The target was a YybH family protein from Phenylobacterium sp.

Target sequence: MRSEIEATLAKWVEAYGRQDPAALAALYTPDALFFGGSGGLYRGQDGARAYFSAMPTRVKPSMVFRDVTLMPLGEDAVNVAMIGAAGAEGADPRDIRFSQTHVRTPDGWRIASHHGSVG

Starting binder sequence: SLQVVKVKMNGIPLRVRLTPEQAKKFYELVEKALKKNPGVKEEDIDVEHLYDVAEDDPEAAEILFIIYLYHL

Predicted starting complex, target first:
């Protein structure tokens, strides 16, 4: 479980750093519930893709997760909380609080719920 | 204490928490953006308008990075 969740988060970090909304969205379930740091609820892979597509291309982003904490809800679901040190090239990183639910699918683990918070 | 400012990021409305000093700088950028874009209403100011007036100002870059983080 833990190594599989960390592998999913590593894919998220890699896609985020490339500014690839399609690759980010692919890590979410078709019916995911997505709250970003502001705004309303976005739904599914299409919603996550639309949200990440708003990312300005002028920023070269980075993310490093720390304090990754798992709360299993059974064999096929886990609540995950972590701090993301969000950065841009040449800038000091800033912390983002993440709360997510990950679920096992036939294609591996996917994010079913996402909430990001600045601060 | 933090102030809440409103800005769009490529059409997505954001509510961003800034310190009073950061909010002052943000509104200075908004003023410049409105002058550069006379047909745009304040409620429709987007980060792209702010990037266009930020130039090489490191304080503006910091504010725009904080706003950027709200897409996460």

All structures and binding effects here were computed, so they are plausible guesses rather than measurements.

The first step was N10L/E48R/I66R. The binder's loop residue N10 had hydrogen-bonded to the backbone of target A54, E48 in helix 2 had formed a salt bridge with target R58, and I66 in helix 3 had rested against target R94. The combination was predicted to hurt binding badly, and no reliable pose emerged. Losing a hydrogen bond and placing arginines opposite arginines could both have contributed.

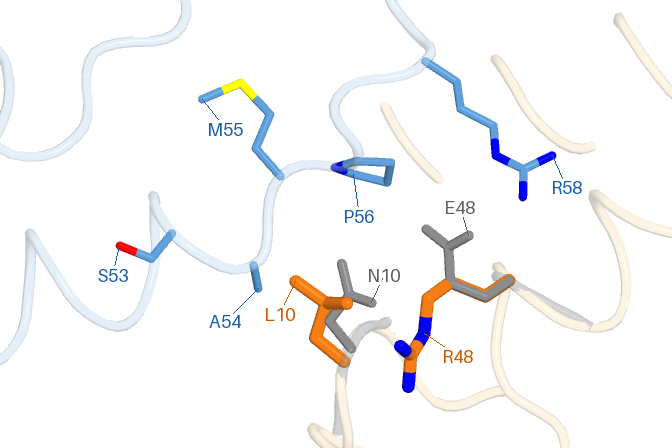
N10L and E48R, overlaid on the earlier pose near target A54 and R58, with old side chains gray, new ones orange and target residues blue. Throughout, dashed lines are the polar contacts of just the one model drawn; the text counts only contacts that most of the models share.

Next came R15L/R17K/Y51D. On strand 2, R15 had made a backbone hydrogen bond to target S38 and R17 had grazed target V118, while the binder's Y51, in helix 2, had leaned on target P56 and R58. Predicted recognition was about equal to that of the working design, which stayed. The pose shifted: D51 paired with target R58 and K17 reached target R94, but L15 and the binder's M9 and N10 lost their contacts. Gains and losses presumably cancelled.

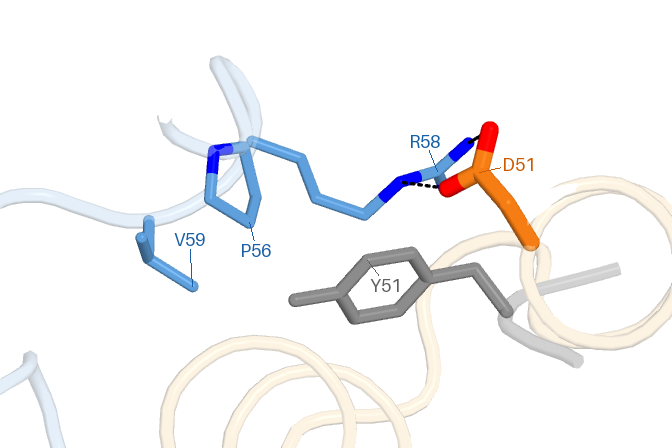
Y51D beside target P56, R58 and V59.

R15Y/E48I/Y70K revisited the partners of target S38 and R58 and replaced Y70, which lay against target S38 and V118 from the end of helix 3. This mutant was expected to bind far less avidly than the working design. It could not be placed with any certainty, though the lost salt bridge and aromatic ring were both suspects.

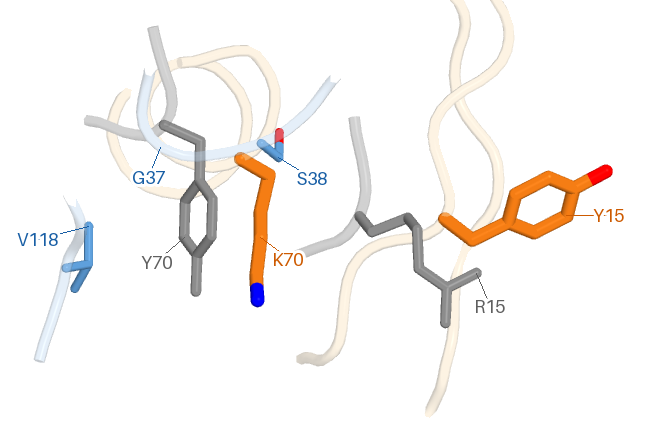
Y70K and R15Y near target G37, S38 and V118.

In I12M/Y68F, the strand 2 isoleucine had touched target Y51 and A54, and the helix 3 tyrosine had sat among target Y16, M55, P56, V59 and P61. The pair seemed to help predicted binding and entered the working design. M12 kept the same partners, and F68 kept all but Y16. Shedding a hydroxyl may have suited that largely nonpolar pocket, but neither mutation was tested alone.

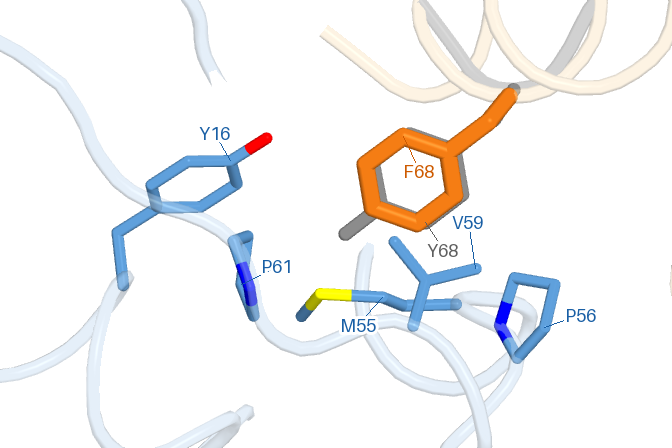
Y68F among target Y16, M55, P56, V59 and P61.

N10M/L69E/Y70R altered the loop asparagine, Y70 and its helix neighbour L69, which had contacted target R94, I96 and V118. Computed recognition was much poorer than in the working design, with no dependable pose. Putting charges where nonpolar surfaces had met was probably costly.

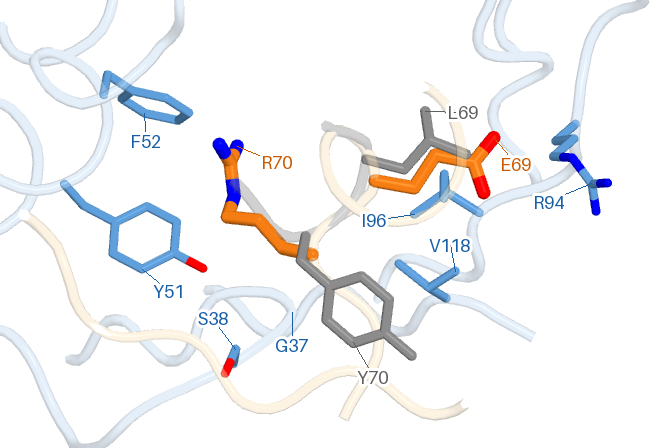
Y70R and L69E, overlaid on the earlier pose near target G37, S38, R94, I96 and V118.

L69F/Y70F put phenylalanines at the same helix positions, facing target I96 and S38 respectively. The mutant was predicted to bind far more weakly, and its placement was unresolved. Hydrophobicity alone was apparently insufficient: F69 may have been too bulky, or the Y70 hydroxyl may have mattered.

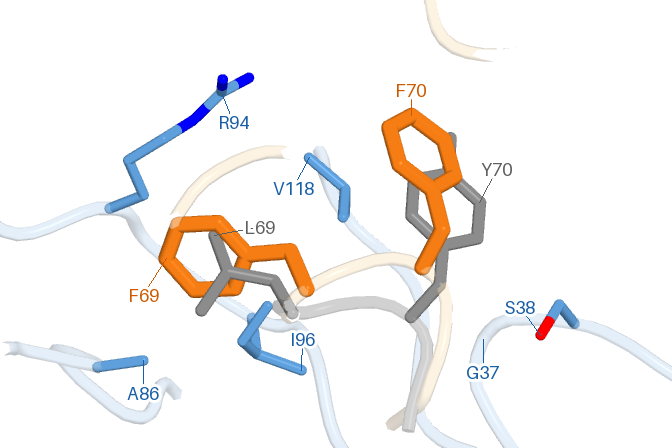
L69F and Y70F near target G37, S38, R94, I96 and V118.

Y51F/Y70R changed the binder tyrosines lying against target P56, R58 and V59 and against target G37, S38 and V118. It looked very damaging to modelled binding, leaving no trustworthy pose. Y70R seemed the more drastic substitution, although it was not isolated.

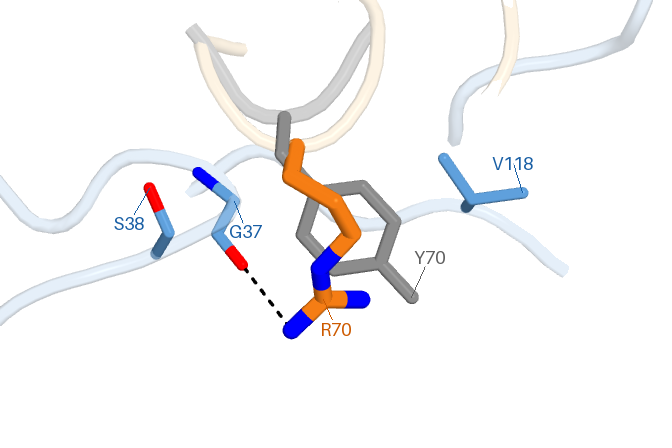
Y70R near target G37, S38 and V118.

H71F replaced a helix 3 histidine that had hydrogen-bonded to target Y16 and touched target M55. Predicted recognition improved greatly, and this became the working design. F71 nestled among target Y51, F52, A54 and M55, its backbone bonding to target G37 and Y51, while Y70 gained backbone bonds to target S38. This aromatic, nonpolar recess probably valued a phenyl ring above the histidine's hydrogen bond.

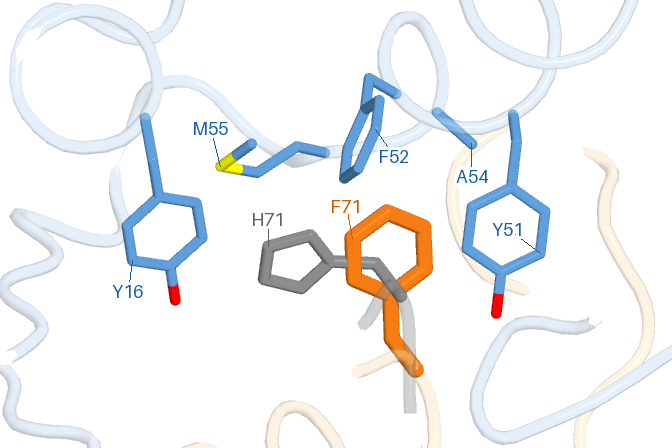
H71F among target Y16, Y51, F52, A54 and M55.

M9F exchanged the strand 1 methionine that had rested on target P56. The mutant was expected to bind much less avidly than the working design. F9 actually touched more, spanning target A54, M55 and P56, but F71 lost its backbone bond to target G37. The rigid ring may have nudged the helix end out of position.

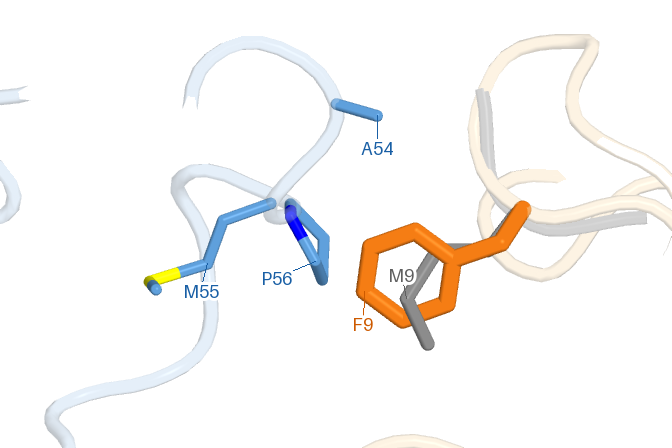
M9F beside target A54, M55 and P56.

M12I/E28K/I66L followed. M12 had contacted target Y51 and A54, E28 in helix 1 had no persistent target partner, and I66 had only brushed target R94. Together they appeared to help computed binding, and all were carried forward. The new residues made essentially the same contacts, and the binder's E62 even lost its salt bridge to target R94, so the contacts did not explain the gain.

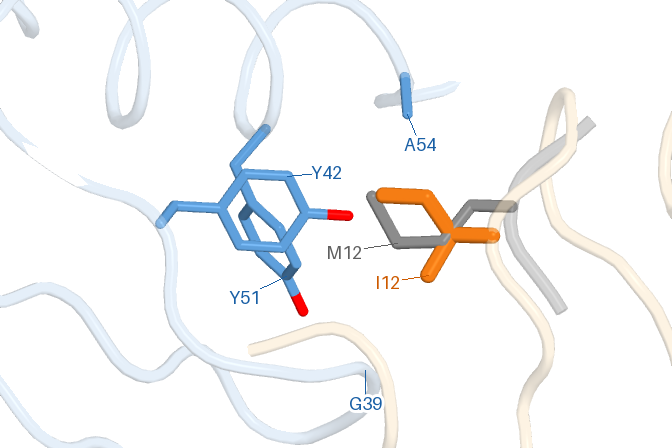
M12I near target G39, Y42, Y51 and A54.

L66F enlarged that helix 3 residue at the fringe of target R94. Modelled recognition roughly matched the working design, so leucine stayed. F66 met R94 more fully, but the binder's F65 lost that contact and F68 left target P61, suggesting an even trade.

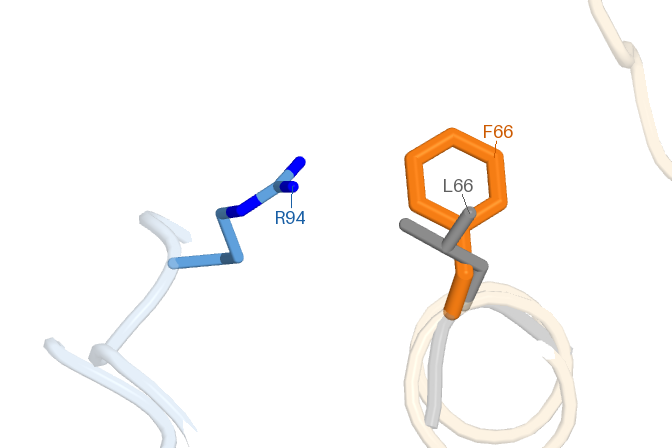
L66F beside target R94.

Y51R/F68W changed the binder tyrosine against target P56 and R58 and the phenylalanine in the pocket between target Y16 and P61. The mutant was predicted to bind far less tightly. R51 scarcely reached P56, and the binder's E48 lost its bridge to R58. W68 hydrogen-bonded to Y16 but left target V59 and P61. Charge repulsion and an oversized ring were both plausible causes.

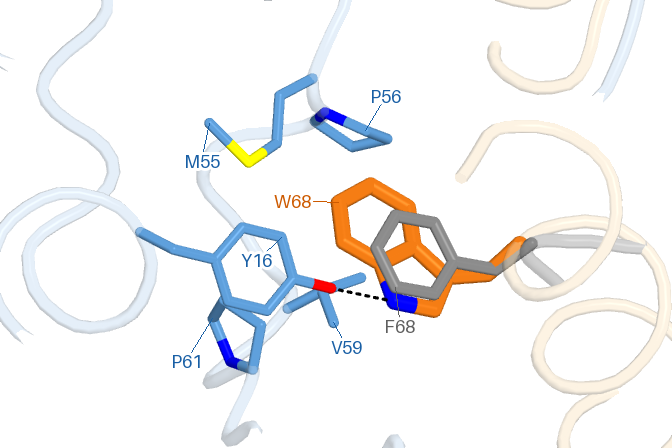
F68W among target Y16, M55, P56, V59 and P61.

In R15L/D52E/Y70Q, R15 had been skimming target S38, D52 in helix 2 had bridged to target R58, and Y70 had bonded to S38 and covered target V118. The set seemed very harmful to predicted binding. L15 and Q70 made hydrogen bonds to the target's G37–S38 loop, but the V118 contact vanished and E52 found no lasting partner. Keeping the charge apparently did not preserve the salt bridge's geometry.

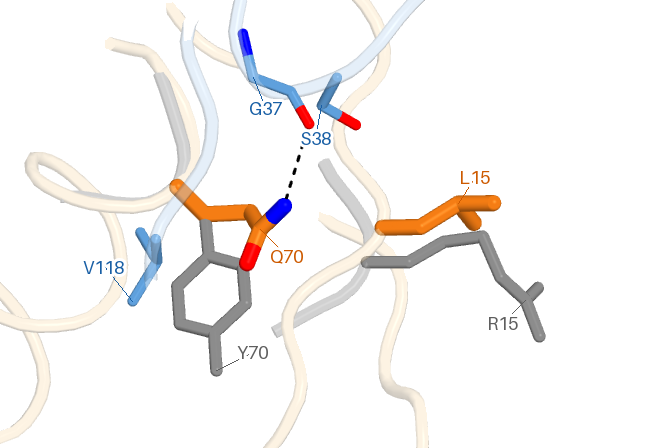
Y70Q and R15L near target G37, S38 and V118.

I12N made polar the strand residue lying against target Y51 and A54. Computed recognition fell far below that of the working design. N12 held no stable contact, and the bridge from E48 to target R58 disappeared. Since isoleucine and methionine had both served here, the patch probably needed nonpolar cover.

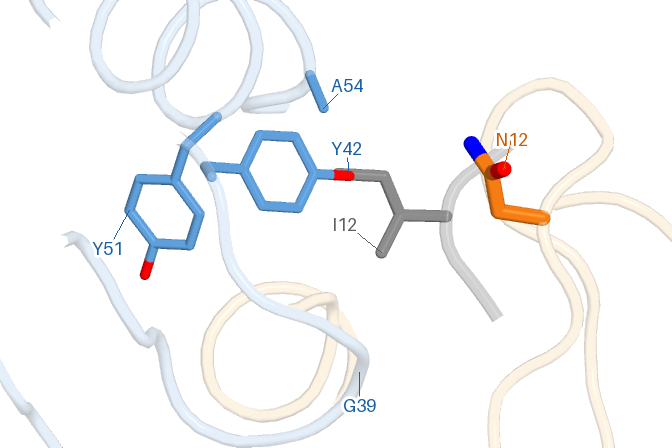
I12N near target G39, Y42, Y51 and A54.

L14A/L69V shortened the strand 2 leucine against target S38 and the helix 3 leucine against target R94 and I96. This mutant was expected to bind much more weakly. A14 hardly reached S38, and although V69 kept its partners and added target V118, both F71 and L72 lost backbone bonds to target G37. The smaller side chains may have reseated the helix end.

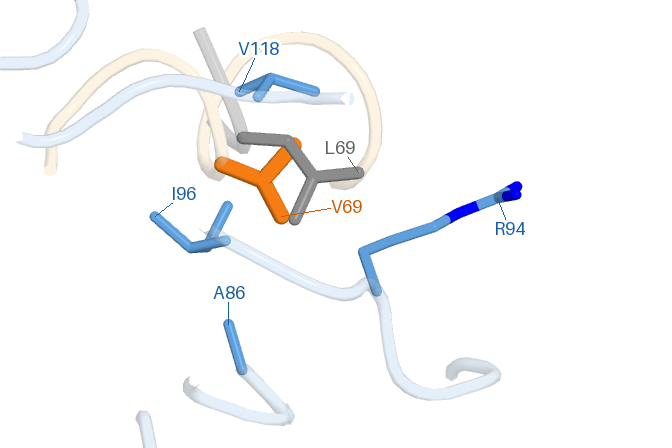
L69V near target A86, R94, I96 and V118.

I12M/F68L/L72I changed the residue facing target Y51 and A54, the pocket phenylalanine, and the terminal leucine, which had touched target Y16 and I96. It was predicted to hurt binding severely. M12 kept its partners, but L68 retained only target P56 and V59, and I72 moved from Y16 toward target F98 and G116. An underfilled pocket and rearranged backbone bonds at the terminus were likely reasons.

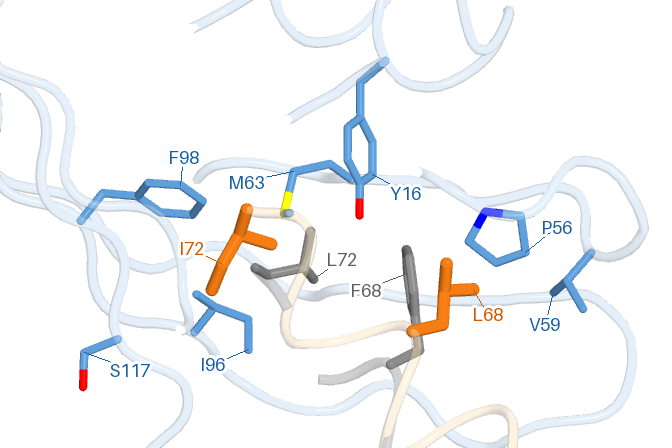
L72I and F68L near target Y16, P56, V59, M63, I96 and F98.

F68Y/L69Q returned a hydroxyl to the ring in the target's Y16–P61 pocket and replaced the leucine against target R94 and I96. Modelled recognition was much poorer than in the working design. Y68 bonded to Y16 but lost target M55 and P61, while Q69 lost I96. Both may have sacrificed nonpolar packing.

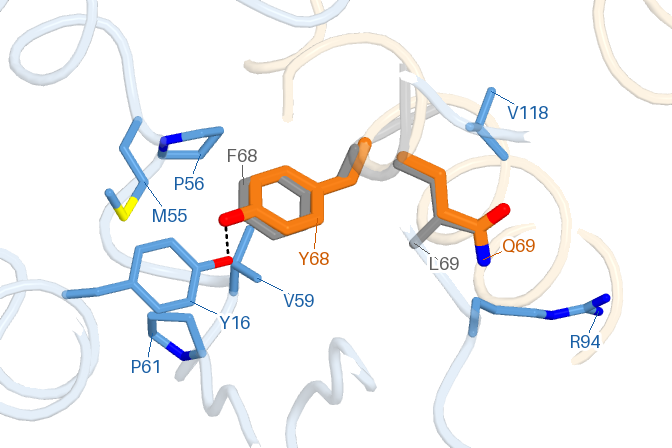
F68Y and L69Q near target Y16, M55, P56, V59, P61 and R94.

The best design overall was the one reached with M12I/E28K/I66L. It differed from the start by E28K/I66L/Y68F/H71F and was predicted to bind far better, with a confidently modelled interface.

Final sequence: SLQVVKVKMNGIPLRVRLTPEQAKKFYKLVEKALKKNPGVKEEDIDVEHLYDVAEDDPEAAEILFLIFLYFL

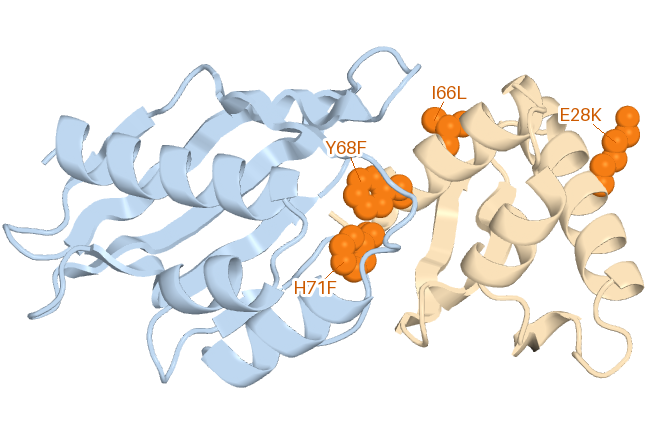
The final complex, with the target pale blue, the binder pale orange and side chains that differ from the start as orange spheres.

The predictions favored a binder whose last helix carried the interface on closely fitted hydrophobic side chains. The clearest preference was phenylalanine at 71, against target Y51, A54 and M55. With it went F68 in the pocket from target Y16 to P61, L69 and L72 against target I96, F65 near target G87 and A88, and Y70 over target V118, with the terminal backbone bonded to target G37 and S38. Every variant replacing L69 or Y70 fared much worse, though always with other mutations present.

Around that core, the predictions favored a nonpolar residue at 12, methionine over phenylalanine at 9, and keeping N10, L14 and the acidic E48 and D52 facing target R58. Position 66 accepted several hydrophobic residues. They argued against positive charge near target R58, polar side chains on the nonpolar patches, and extra bulk that added contacts while disturbing the terminal backbone bonds.